Biochemist: The target is bacterial methylmalonyl-CoA mutase.

Target sequence: MEKKIRVLIAKPGLDGHDRGAKVVAKALRDAGMEVIYTGLRQTPEQIIQSAIQEDVDVIGLSILSGAHMSICKKILKLMEENDFNVPVFVGGIIPANDAVELKKMGIKEVFGPGTPLNTIVKKIQNFFTEVKN

Starting minibinder: QNYFDYLSPKEIIKMMEKAKEEKNSYGIMIFGDYRDEIYEKIKSEDKDKELLKKFKKYSKFFDKYEKEILKDF

Computed backbone of the complex, before any changes:
Amino acid sequence: MEKKIRVLIAKPGLDGHDRGAKVVAKALRDAGMEVIYTGLRQTPEQIIQSAIQEDVDVIGLSILSGAHMSICKKILKLMEENDFNVPVFVGGIIPANDAVELKKMGIKEVFGPGTPLNTIVKKIQNFFTEVKN
Amino acid sequence: QNYFDYLSPKEIIKMMEKAKEEKNSYGIMIFGDYRDEIYEKIKSEDKDKELLKKFKKYSKFFDKYEKEILKDF
């Protein structure tokens, strides 16, 4: 079997709504990726431990709670501390100025509700086309 | 603050209409996730009830669309 992109989809914080995360997970699976969905209300520590244990290629964070700045800072810090470096994407309801700041911190892309699922899939695929070659 | 805190009811309804017209599954699911919060914002700010009427119409469409999209997965 050819090696598949392994994606961790996580919902950190107190956000109890998962429709957006589920539909993204489905689109990634339909595109041939392996998707690990950690479930609701994961801590940044739990997310990073799961990512390391599953040896994922990508972390996707679904953040709808308004805590995206602090959560993303903690995720990136934990990745550095664990010498675990994979692209991180963020989806949800993220203000435009915060999306700019997240990218400056090292988040690869930020997706909002106007983003087509196909665009999300292609952005993730393109990082691995670029790296593998 | 979350994105909807900074939008007027009119702007939110316009985004919902666009998501419906484009069948943007990601956007539709996000609006479904925040249905109650959006409802309360529109209800409190929409004095002539035109936007609340549109919200209810679009929400019915989104609920049916979600059921169809997620039912087989």

All structures and binding changes discussed here are computed predictions, not experimental observations.

Characterise the effect on binding of the binder replacement G27S.

Structural biologist: Neutral: predicted binding is about the same. Serine adds a small polar side chain to helix 2, but neither version docks convincingly. The starting design remains the running best.

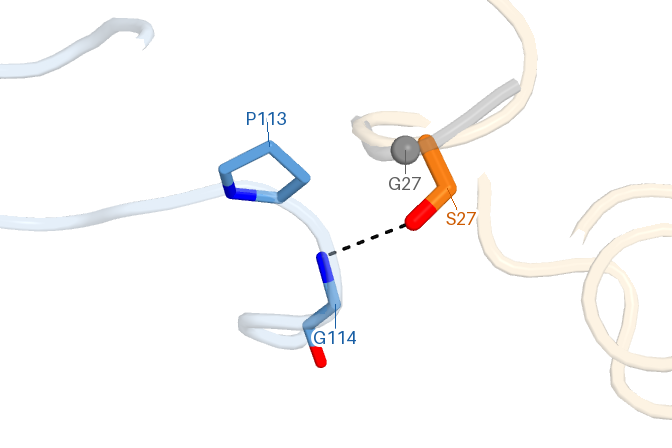
G27S near target Pro113 and Gly114, with the old side chain gray, the new one orange and target residues blue. Only one of the repeated predictions is pictured each time, with dashes for its possible hydrogen bonds; the discussion ignores those that don't recur across predictions.

Biochemist: Y26I/G32D/F73Q: keep or toss?

Structural biologist: Toss; predicted binding worsens. The binder loses aromatic rings from helix 2 and its tail and gains a negative charge, but without a reliable pose, contacts cannot explain the decline.

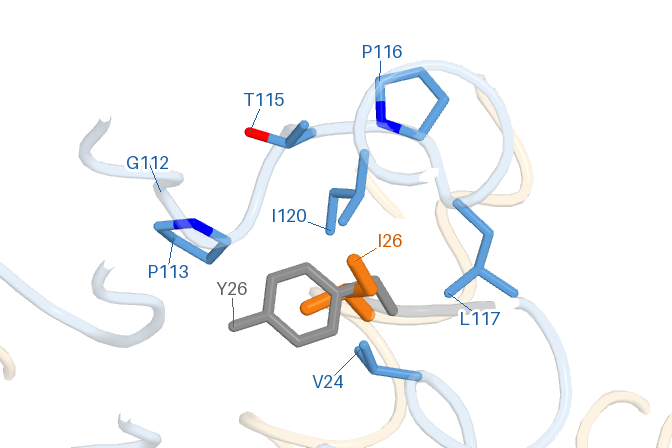
Y26I with target Val24, Pro113, Leu117 and Ile120.

Biochemist: Does F73Y give better affinity than the running best has?

Structural biologist: No, about equal predicted affinity. The binder's terminal ring gains a hydroxyl, and its placement on the target stays uncertain.

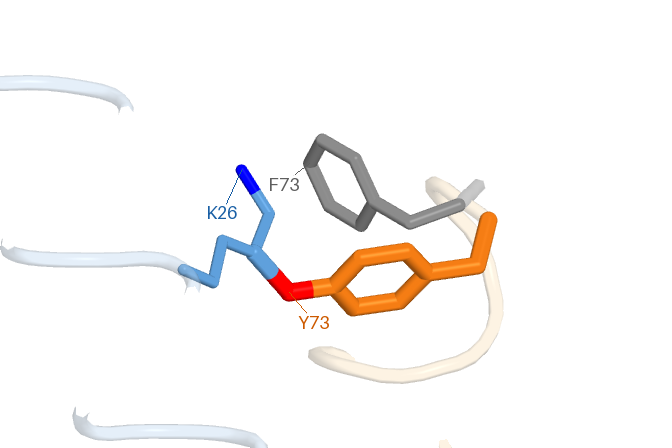
F73Y near target Lys26, with the old binder laid onto the new pose.

Biochemist: Would Y26M/I30L/F73R be a stronger or weaker candidate?

Structural biologist: Weaker, the prediction suggests. The same binder rings go, and position 30 changes its branching. There is still no trustworthy pose to show why that hurts.

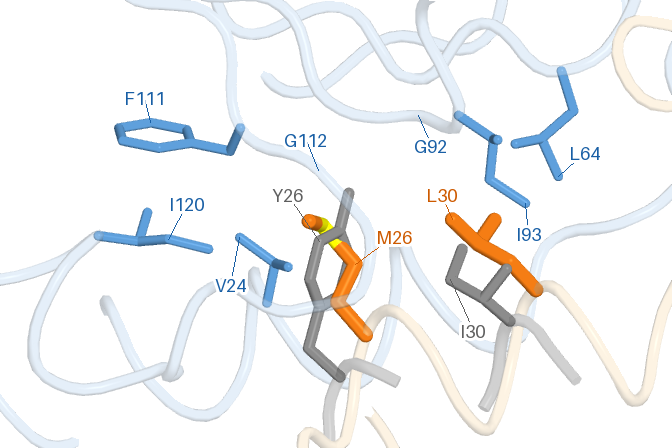
Y26M/I30L with target Val24, Leu64, Ile93 and Ile120.

Biochemist: Briefly: E66N and binding?

Structural biologist: No real predicted effect. The binder's new Asn66, in helix 3, makes no consistent target contact, and the starting design stands.

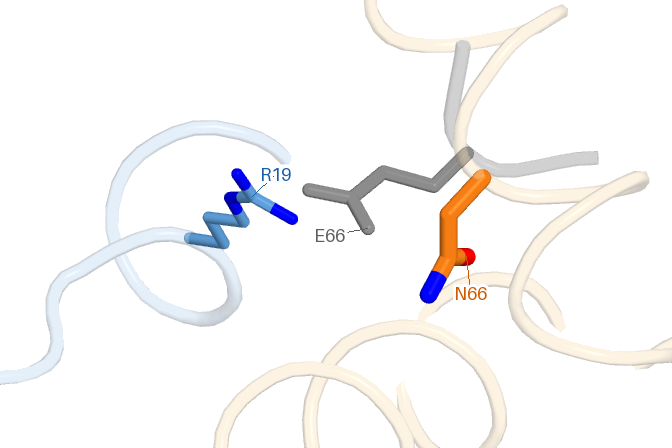
E66N with target Arg19.

Biochemist: Claim: Y6F/E37M and the running best bind about equally. True or false?

Structural biologist: False; the variant is predicted to bind far better and becomes the running best. A defined pose emerges, with the binder's loop residue Phe6 against target Ile93, Ile94 and Pro95, and its Met37, in helix 2, grazing target Leu64. Shedding a hydroxyl and a charge plausibly suits this nonpolar surface, though neither replacement can be credited alone.

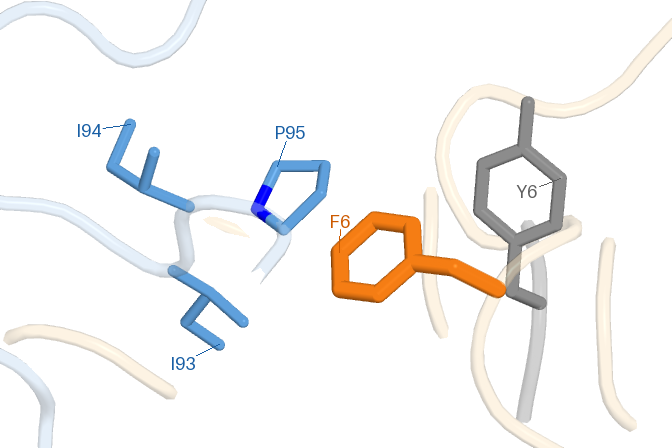
Y6F with target Ile93, Ile94 and Pro95.

Biochemist: How would you characterise G32L/S44E/I69V?

Structural biologist: Unfavourable: modelled binding suffers. Binder Leu32 keeps glycine's backbone hydrogen bond to target Arg19 and adds packing there. Binder position 44 still has no stable contact, and 69 still only brushes target Val23 and Lys26. Among shifts elsewhere, binder Phe6 loses target Ile93 and Ile94, which may outweigh the gains.

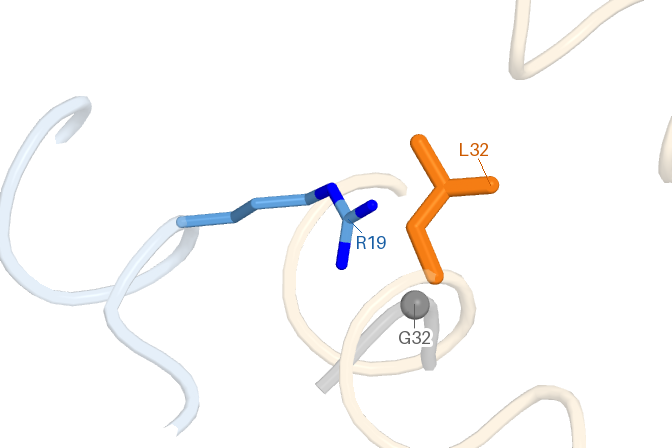
G32L with target Arg19.

Biochemist: D33L/Y34V: keep or toss, binding-wise?

Structural biologist: Toss; predicted binding is far worse, and the pose becomes unreliable. In the running best, Asp33 in helix 2 forms a salt bridge with target Arg19 and hydrogen bonds to the backbone of Arg19 and Gly20. Neighbouring Tyr34 lies against target Leu64 and Ile93, hydrogen bonding to the latter's backbone. Leucine and valine side chains can make none of those polar links, although this step cannot separate their effects.

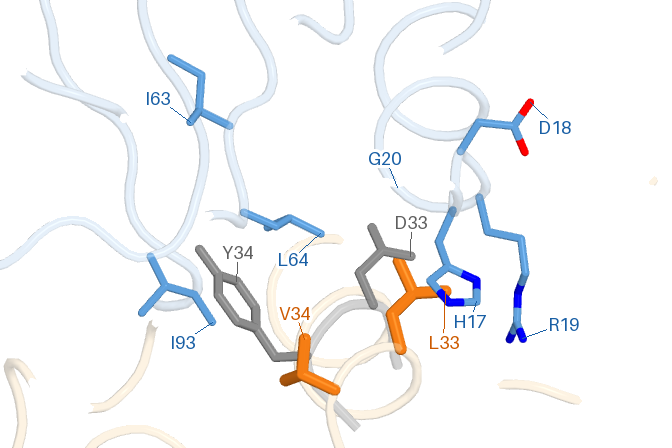
D33L/Y34V with target His17, Arg19, Gly20, Leu64 and Ile93.

Biochemist: Does F4M/Y34H improve on the running best's affinity?

Structural biologist: No, predicted affinity is poorer. In the binder's loop, Met4 meets target Ile93 as phenylalanine does. Binder His34 rests against target His17 and Leu64 but lacks tyrosine's packing and hydrogen bond with Ile93. Other contacts shift too, and either replacement could be responsible.

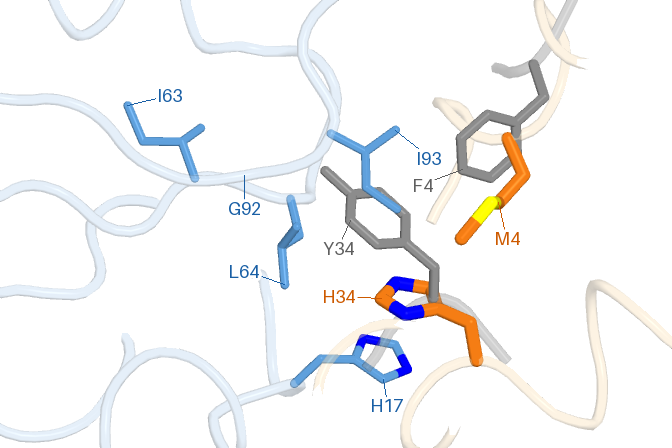
F4M/Y34H with target His17, Leu64 and Ile93.

Biochemist: Is F4L/I30V/Y34S a stronger or weaker candidate?

Structural biologist: Weaker, as modelled. Binder Leu4 loses the ring's contact with target Ile93. Binder Val30 keeps target Pro113 but trades Ile93 for Leu64, while binder Ser34 exchanges tyrosine's contacts for a hydrogen bond to target His17. Each edited position lets go of Ile93, a possible cause, even though binder Tyr3 moves onto it.

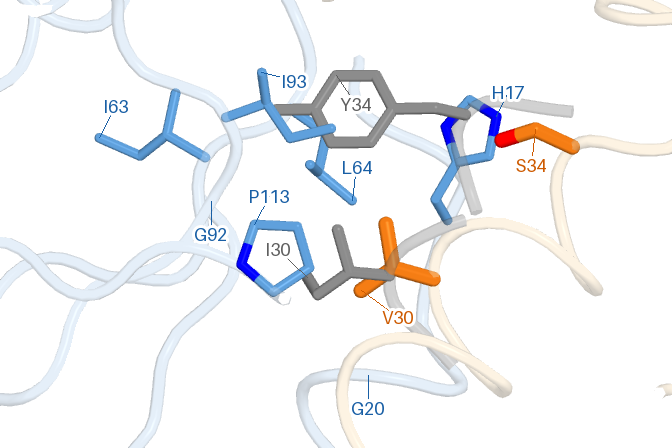
I30V/Y34S with target His17, Leu64, Ile93 and Pro113.

Biochemist: In brief, L7A/F73N and binding?

Structural biologist: It greatly impairs predicted binding, leaving no dependable pose. In the running best, Leu7 only skims target Ile93, whereas the binder's Phe73 leans on target Lys22 and Lys26. A ring can cover lysine's hydrocarbon stem better than asparagine can, but shortening Leu7 may also unsettle the binder's loop.

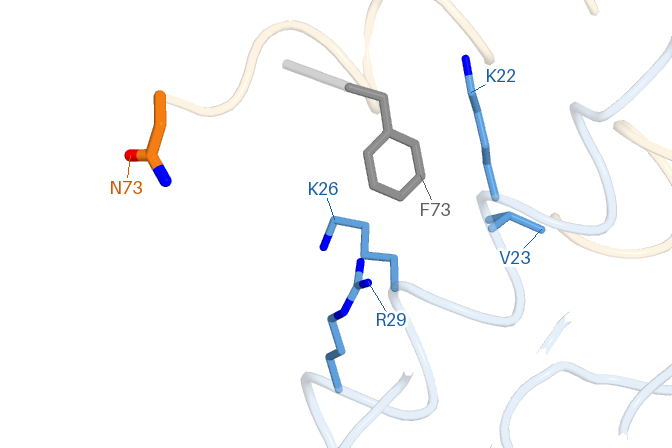
F73N with target Lys22, Val23, Lys26 and Arg29, the variant laid onto the earlier design's pose.

Biochemist: True or false: Y26G/D33L binds about as well as the running best.

Structural biologist: False; it is predicted to bind far worse, with no settled pose. Binder Tyr26 nestles among target residues including Val24, Phe111, Leu117 and Ile120. Glycine offers no side chain there and may loosen helix 2, while Leu33 again removes the binder's charged partner for target Arg19. Both losses could matter.

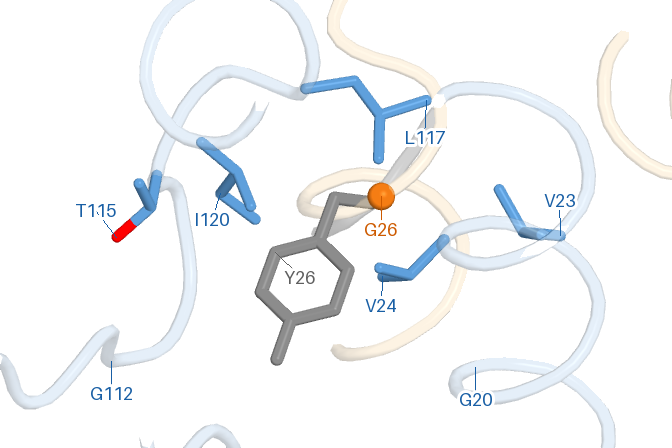
Y26G with target Gly20, Val24, Leu117 and Ile120.

Biochemist: Characterise the effect of I30V/G32L/E66A.

Structural biologist: Favourable: predicted binding improves, making this the running best. Binder Val30 retains isoleucine's contacts with target Ile93 and Pro113. Binder Leu32 packs against target Arg19 in place of glycine's backbone hydrogen bond, and binder Ala66 gives up glutamate's salt bridge to that arginine. That bridge seems dispensable here. I30V and G32L each also occur in poorer variants, so no single replacement earns the credit.

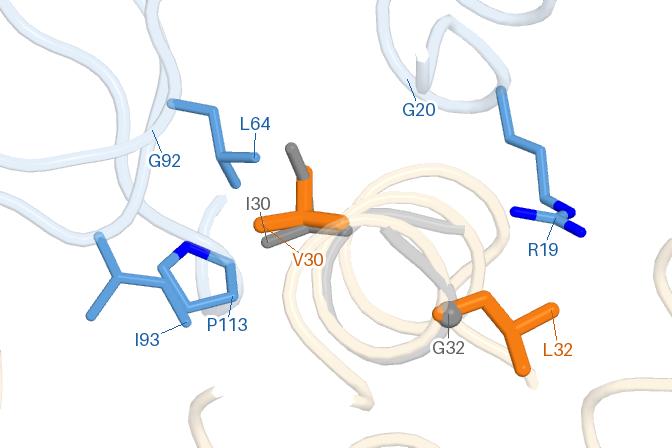
I30V/G32L with target Arg19, Ile93 and Pro113.

Biochemist: Keep or toss S25D/Y26V/V30R?

Structural biologist: Toss; computed binding worsens sharply and docking becomes uncertain. Binder Ser25 normally touches target Leu117, and binder Val30 meets target Ile93 and Pro113. Putting charges beside those nonpolar residues is probably costly, as is shrinking the binder's Tyr26 to valine.

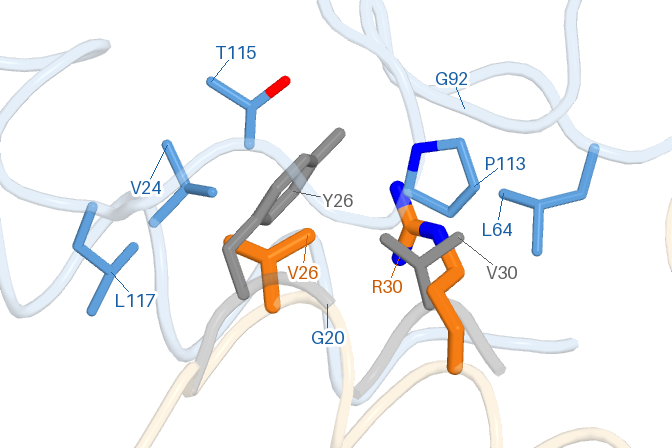
Y26V/V30R with target Val24, Leu64, Pro113 and Leu117.

Biochemist: Does Y34S give better affinity than the running best has?

Structural biologist: Yes, better predicted affinity, so it is carried forward. Binder Tyr34 hydrogen bonds to the backbone of target Ile63 and Ile93 and packs around Leu64, Gly92 and Ile93; serine merely grazes Leu64 and Ile93. However, the binder's N-terminal loop rearranges. Its Tyr3 leaves target Gly66 and His68, joins binder Asn2 against target Ile93, and forms a backbone-to-backbone hydrogen bond with that isoleucine. The smaller side chain may make room for this fit.

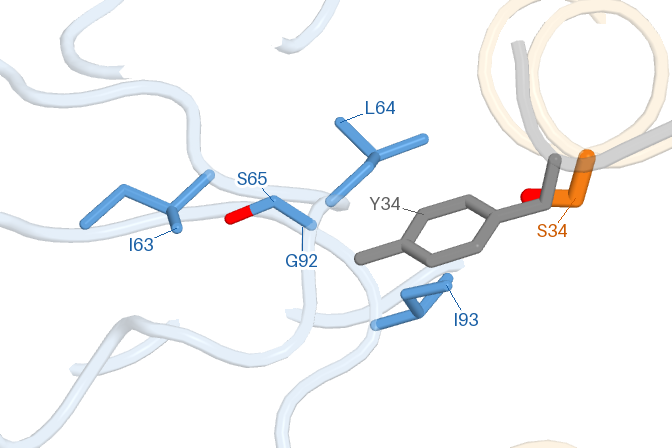
Y34S with target Ile63, Leu64, Gly92 and Ile93.

Biochemist: Would F4L make a stronger or weaker candidate?

Structural biologist: Weaker, by prediction. Binder Phe4 spans target Ile93 and Pro113, whereas leucine reaches only Ile93. Binder Tyr3 also loses its backbone pairing and shifts toward target Leu64 and Ser65. The ring appears to hold the loop in place, which may partly explain the earlier F4L/I30V/Y34S result.

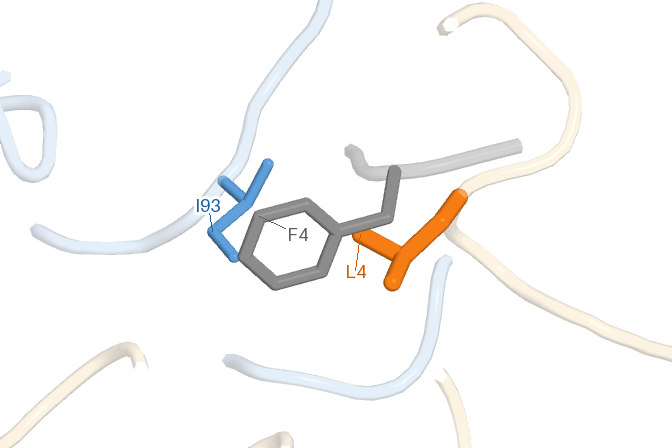
F4L near target Ile93, with the old binder laid onto the new pose.

Biochemist: Which design is best overall?

Structural biologist: The one carrying Y6F/I30V/G32L/Y34S/E37M/E66A. It is predicted to bind far better than the start, with a confidently modelled interface.

Final sequence: QNYFDFLSPKEIIKMMEKAKEEKNSYGIMVFLDSRDMIYEKIKSEDKDKELLKKFKKYSKFFDKYAKEILKDF

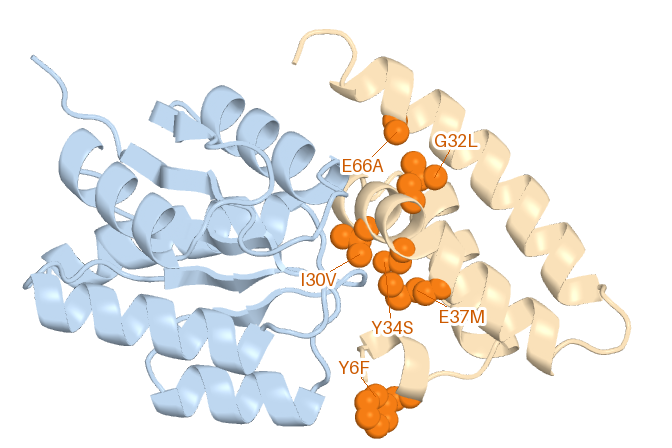
The final complex, with the target pale blue, the binder pale orange and side chains that differ from the start as orange spheres.

Biochemist: What does this target want from a binder?

Structural biologist: The predictions favour nonpolar cover for target Ile93, Pro95 and Pro113, supplied by the binder's aromatic Tyr3, Phe4, Phe6 and Phe31, along with Val30 and Met37. In that setting, a small serine at binder position 34 is preferred to tyrosine.

They also favour binder Tyr26 against target Val24, Leu117 and Ile120, and binder Phe73 against target Lys22. Around target Arg19, the binder's Asp33 supplies a negative charge and accepts backbone hydrogen bonds, while its Met29, Leu32 and Leu70 add hydrophobic packing.

In the binder, the predictions argue against leucine at 4, removing the rings at 26 or 73, a nonpolar residue at 33, and charges at 25 or 30. Only the warning about position 4 rests on an isolated replacement; the others are inferred from combinations.